# Side-chain requirements of a minibinder for an archaeal glutamine amidotransferase domain

A phenylalanine on one of the target's strands meets the binder in two ways: its backbone pairs with a binder strand, and its ring supports the binder's nonpolar side chains. The target is a glutamine amidotransferase type-2 domain-containing protein from a Candidatus Bathyarchaeota archaeon.

Target sequence: MIGHVRYPSEEFMGTAKFKEATQPYVEHFEKELTIVSAHNGKVENYQELKKRLKGHVFESEKIGFVDSEVIPHYFGEILNEIEDVDDALYELLCTLKAPNNGGNAVAMFHIDEENAFLHLVHKGKTRGLTVWTNEKGEVIFCSRPEPVIEEFGRFLARDKFREKVSIKWREDAALKLSFPITPK

Starting 67-residue minibinder: VRVSIEFDDDFSLPKISFESNGRRIYAYMLKFPDDDDDDDALLIAVISSDLESVRSFVRRALRRFVS

That phenylalanine is target F141, and its partner is binder strand 4. Binder strands 2 and 3 cover the adjoining surface around target F109, while the binder's helix lies against target F152. All structures and binding effects described here are computed predictions, not measurements. Each candidate carries mutations in the binder and is compared with its parent, the best design up to that point.

## 1. A45->Y

Binder A45, on strand 4, rests against target F141 and pairs with its backbone. The bottom line on A45->Y is poorer predicted binding, so the parent stays. Tyrosine keeps those contacts and reaches target A107, but the binder shifts, giving up contacts at target V26, V36 and P183. The ring is probably too large for this space.

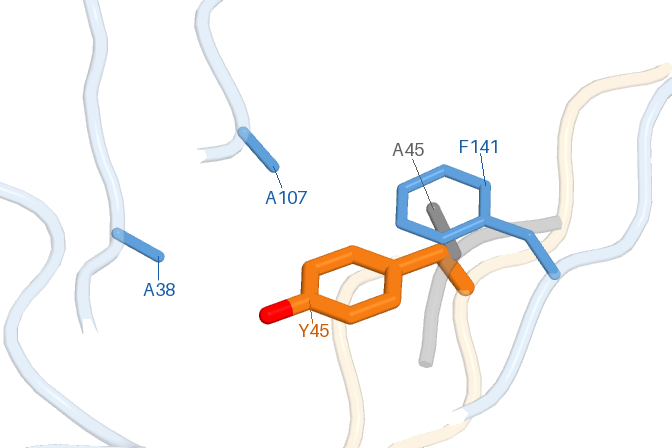
A45->Y, with the old side chain in gray, the new one in orange, and target A38, A107 and F141 in blue. Each close-up shows one of several predicted models, with close polar atoms joined by dashes; only those that persist from model to model count as bonds in the text.

## 2. R23->W, A45->V and S48->P

Binder R23, on strand 3, contacts target P183 and K184. On strand 4, A45 meets target F141 and S48 hydrogen-bonds to target E138. Predicted binding deteriorates sharply, and the mutations are dropped. No reliable complex emerges. Proline may distort the pairing strand, but its effect cannot be separated from the others.

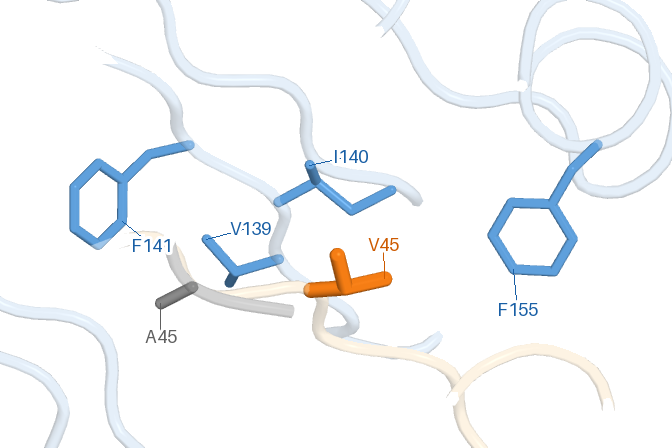
A45->V, laid onto the parent's pose beside target V139, I140, F141 and F155.

## 3. F18->L

Binder F18, on strand 2, sits among target I111, A116, I181 and P183. F18->L is predicted to favor complex formation, and this candidate becomes the parent. Leucine lets go of target I111, which binder I16 picks up, while binder I5 reaches target T34. A smaller nonpolar group may let the surrounding strands settle closer.

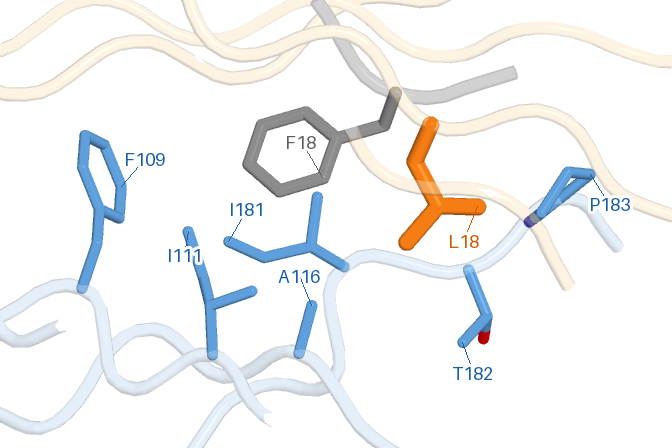
F18->L among target I111, A116, I181 and P183.

## 4. Y28->V, L42->H and R64->N

Binder Y28, on strand 3, grazes target F109, and L42, on strand 4, lies against target R144, P147 and V148. On the binder's helix, R64 forms salt bridges with target E150 and E151. After these mutations, the binder is expected to hold on far more loosely than the parent, which is retained. Its placement is uncertain. Lost charge pairing and a more polar residue at 42 are both plausible causes.

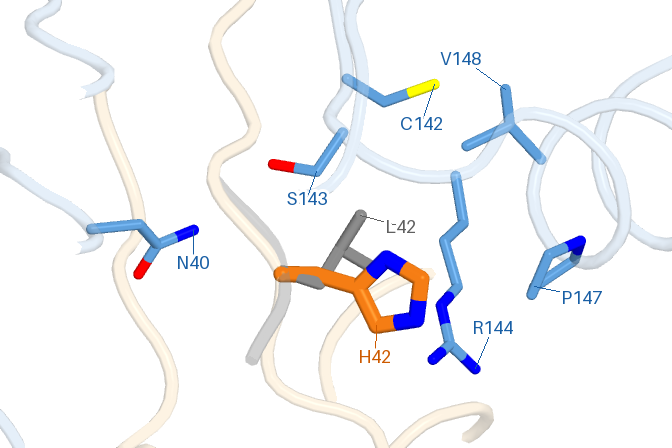
L42->H near target R144, P147 and V148.

## 5. F7->L

Binder F7, on strand 1, has no persistent contact with the target. On balance, F7->L leaves predicted binding unaffected and is not kept. Leucine reaches target F12, while binder K31 loses a hydrogen bond to target N40 and binder L42 leaves target P147. These changes may offset one another.

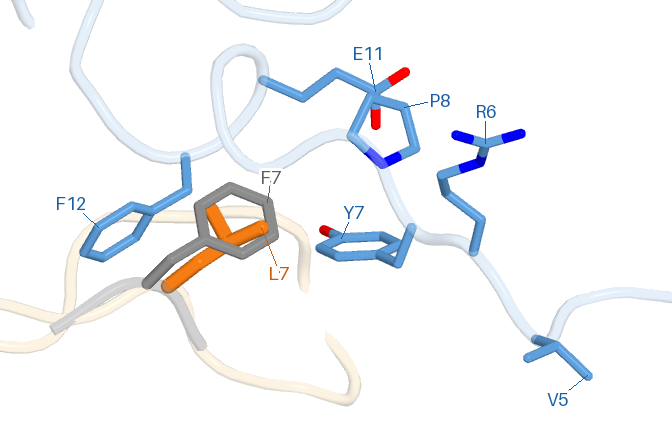
F7->L beside target Y7, P8 and F12.

## 6. M29->K

Binder M29 extends from strand 3 into a pocket lined by target P24, V36 to A38, and A107 to F109. With M29->K, computed binding falls far below that of the parent, so methionine stays. The model finds no dependable arrangement, probably because lysine would bury an unpaired charge in largely nonpolar surroundings.

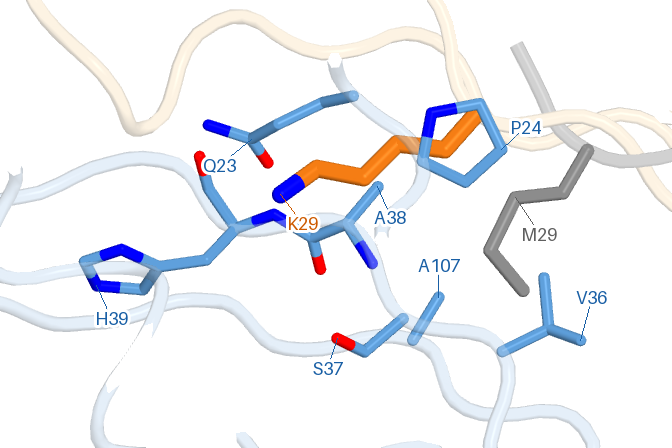
M29->K, laid onto the parent's pose among target P24, V36, A38 and A107.

## 7. K31->I

Binder K31, on strand 3, touches target Q23 and hydrogen-bonds to target N40 and the H39 backbone. K31->I likely favors complex formation, according to the model, and is carried forward. Isoleucine keeps only the Q23 contact, while binder V1 gains packing with target I111 and N115 and a backbone hydrogen bond with target E113. Isoleucine's preference for strands and lower cost of burial may outweigh the lost hydrogen bonds.

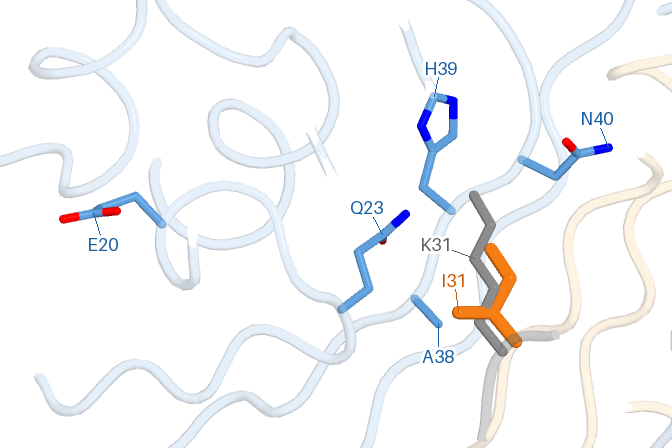
K31->I beside target Q23, H39 and N40.

## 8. S20->F

Binder S20, on strand 2, rests on target P183. After S20->F, the modelled binder holds the target more loosely than the parent does, and the mutation is discarded. Phenylalanine still meets P183, but binder L18 no longer does, and binder R23 loses its packing against target K184. The rigid ring may displace its neighbors.

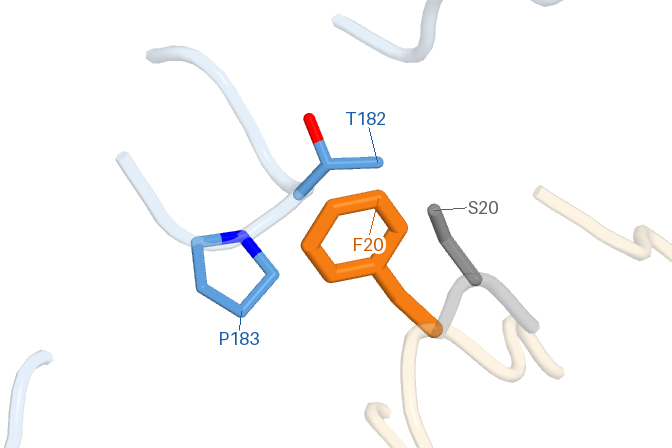
S20->F beside target T182 and P183.

## 9. I47->V

Binder I47, on strand 4, contacts target F109, V139 and I181 and pairs with the V139 backbone. The net result of I47->V is essentially unchanged predicted binding, so the parent stands. Valine loses the packing against V139 but keeps the backbone bond and the other contacts, which appear sufficient.

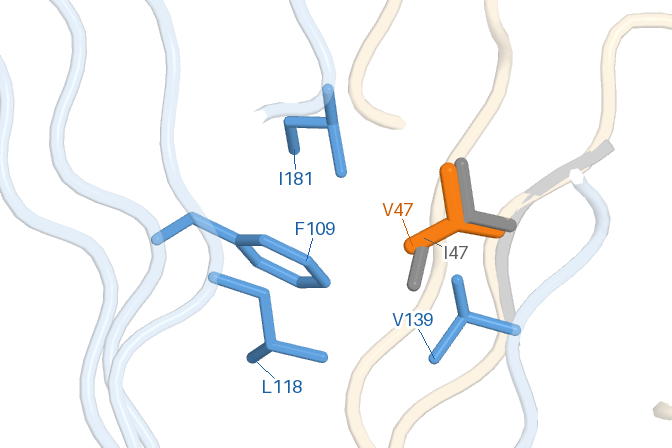
I47->V among target F109, L118, V139 and I181.

## 10. L42->I

Binder L42 lies against target R144 and V148. With L42->I, predicted binding holds steady, and leucine is retained. Isoleucine trades target V148 for P147, and binder D34 gains a salt bridge with target R144. The two similarly sized nonpolar side chains seem interchangeable here.

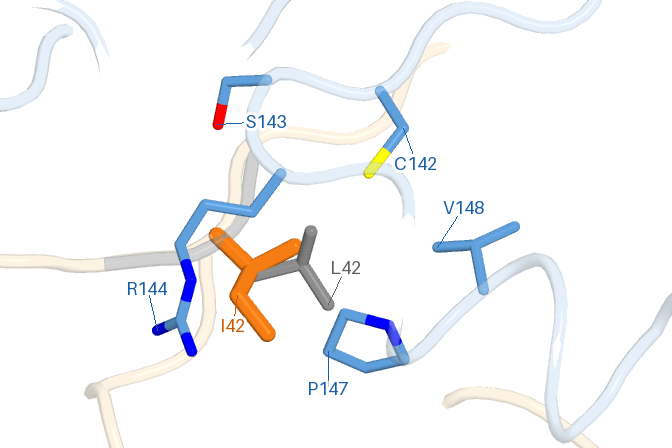
L42->I near target R144, P147 and V148.

## 11. D39->N, A41->D and A45->G

In the binder loop before strand 4, D39 brushes target N40, N101, G102 and R127, while A41 touches target N40 and hydrogen-bonds to target S143. Binder A45 sits on target F141. Together, the mutations are predicted to leave complex formation unaffected, and none is adopted.

Binder N39 reaches target R144 and W169. Binder D41 forms a salt bridge with target R127 as binder D40 loses its own, suggesting a mere exchange. Glycine keeps the backbone bond to F141, and binder M29 now touches that ring, perhaps compensating for the missing methyl group.

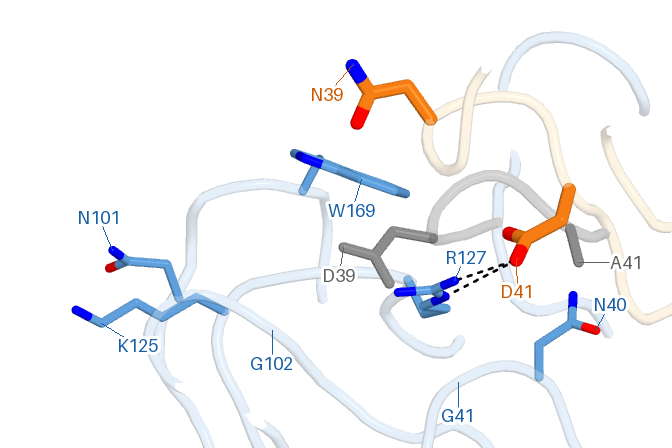
A41->D and D39->N near target N40, R127 and W169.

## 12. I5->E, D39->A and F57->H

Binder I5, on strand 1, touches target V26, and binder D39 skims the region around target N40. From the binder's helix, F57 contacts target I140, F152 and F155. After these mutations, the predicted hold is far looser, and the parent remains. Glutamate still faces V26, alanine has no lasting contact, and histidine loses I140. Binder L43 also loses contacts with target H39, N40 and S143. Polar groups on nonpolar patches probably hurt, although no single mutation can be blamed.

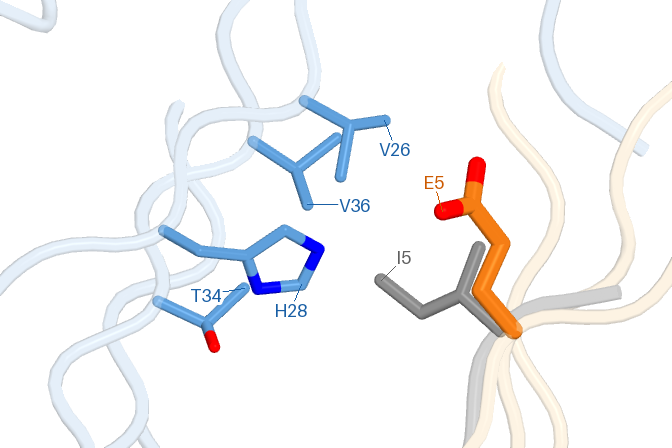
I5->E beside target V26, H28, T34 and V36.

## 13. S20->R, I25->T and S53->F

Binder S20 touches target P183, and I25, on strand 3, meets target I181 and P183. On the binder's helix, S53 scarcely reaches target F155. The overall result is improved predicted binding, and all three mutations pass into the parent.

Arginine spans target T182 and P183, threonine keeps only P183, and phenylalanine settles against target E138, F155 and F161. Covering this aromatic patch is an attractive explanation, but the mutations are not tested separately.

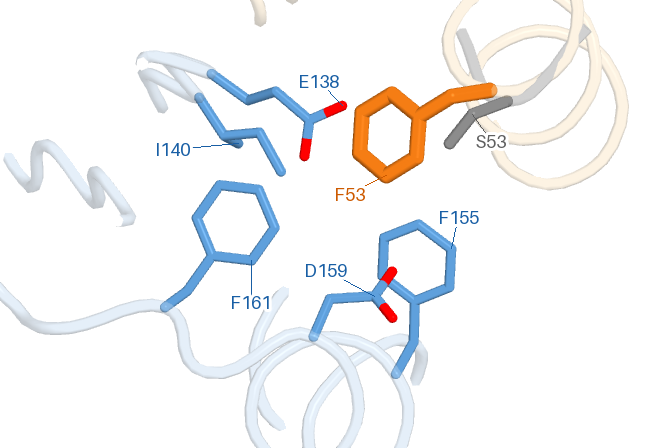
S53->F among target E138, F155 and F161.

## 14. V46->I, S48->T and R63->E

On binder strand 4, V46 lightly contacts target V139 and I140, and S48 hydrogen-bonds to target E138. Binder R63, on the helix, has no regular target partner. Computed binding deteriorates relative to the parent, which is kept. Isoleucine meets I140, threonine preserves the E138 bond, and glutamate stays unengaged, so local contacts do not explain the decline. Binder V1 does detach from target I111, E113 and N115, which may contribute.

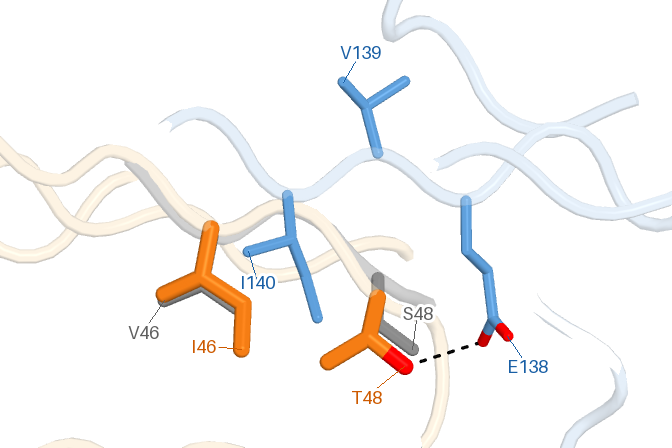
S48->T and V46->I along target E138, V139 and I140.

## 15. S12->G

Binder S12, on strand 2, makes no sustained target contact. S12->G is expected to leave complex formation unaffected and is not carried forward. Glycine makes no sustained contact either, consistent with a position outside the interface.

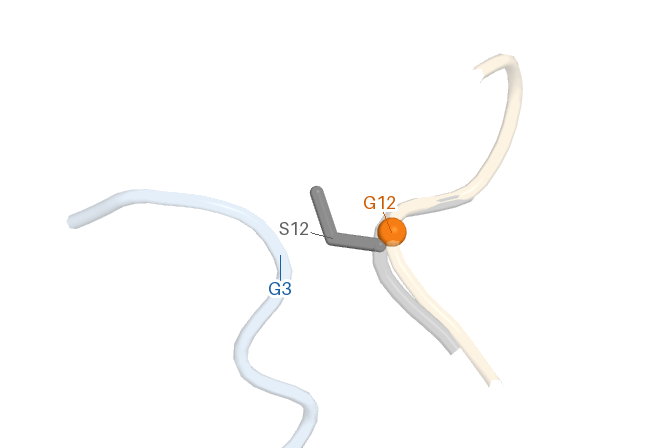
S12->G shown with target G3.

## 16. T25->F

Binder T25 rests on target P183. After T25->F, the binder is predicted to grip less tightly than the parent, so threonine stays. Phenylalanine adds target T182, but binder L18 and R20 both lose their packing against P183. As with S20->F, a ring here seems to crowd out neighboring side chains.

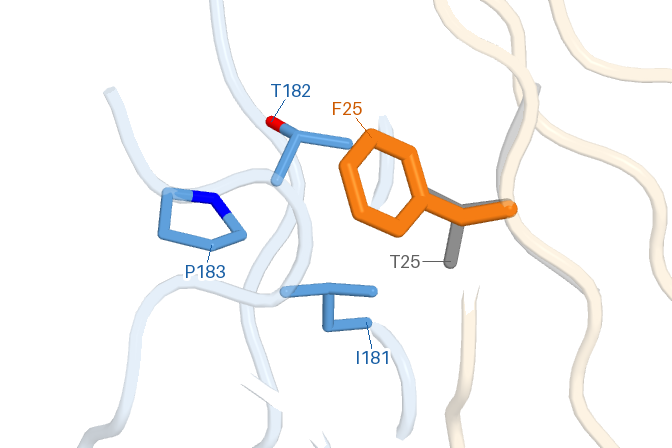
T25->F beside target I181, T182 and P183.

## 17. A27->P, M29->F and I44->D

On binder strand 3, A27 touches target F109 and M29 fills the adjacent pocket. On strand 4, I44 meets target V148. The bottom line is much poorer predicted binding, and the parent is unchanged. The binder shifts and loses contacts at target V26, V36 and N40. Proline still touches F109, phenylalanine adds target V36 and F141, and aspartate leaves V148 for target C142 and S143. Strand distortion, pocket crowding and a buried charge could each contribute.

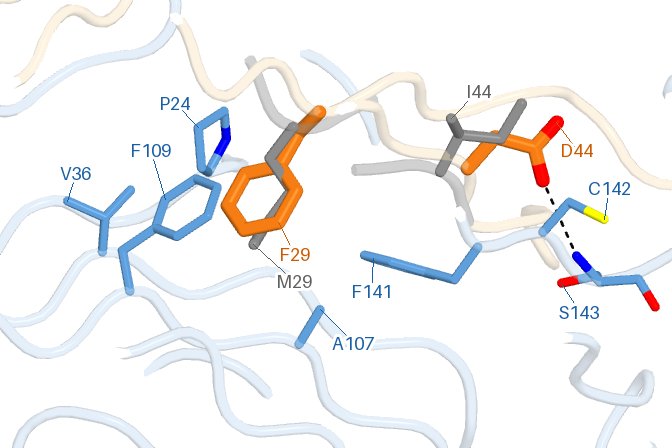
M29->F and I44->D among target P24, F109, F141, C142 and S143.

## What the predictions favor

The best design overall is candidate 13, which carries F18->L, S20->R, I25->T, K31->I and S53->F and is predicted to bind far better than the starting design.

Final sequence: VRVSIEFDDDFSLPKISLERNGRRTYAYMLIFPDDDDDDDALLIAVISSDLEFVRSFVRRALRRFVS

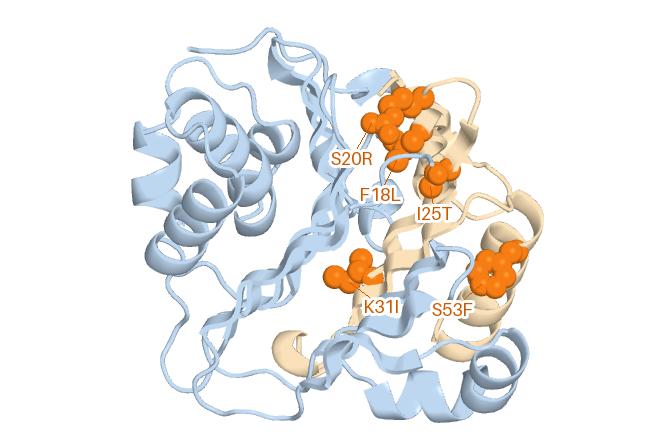
The final complex, with the target in pale blue, the binder in pale orange, and side chains that differ from the start as orange spheres.

The predictions favor a binder strand that pairs with target V139, F141 and S143 and presents mostly nonpolar side chains. Along it, binder position 45 suits a small residue, while 42 and 47 tolerate close aliphatic substitutes. On the neighboring strands, they favor methionine at 29 in the pocket beside target F109, leucine over phenylalanine at 18, and isoleucine over lysine at 31.

On the helix, the favored design places binder F53 and F57 against the target's aromatic patch, and binder R60 and R64 against its glutamates. Support for these choices, as for binder R20 and T25, comes only from modelled contacts and combined mutations.

The predictions disfavor lysine at binder position 29, tyrosine at 45, and phenylalanine at 20 or 25 beside target P183. More tentatively, they argue against proline within the interface strands and against polar replacements for side chains that cover nonpolar surface.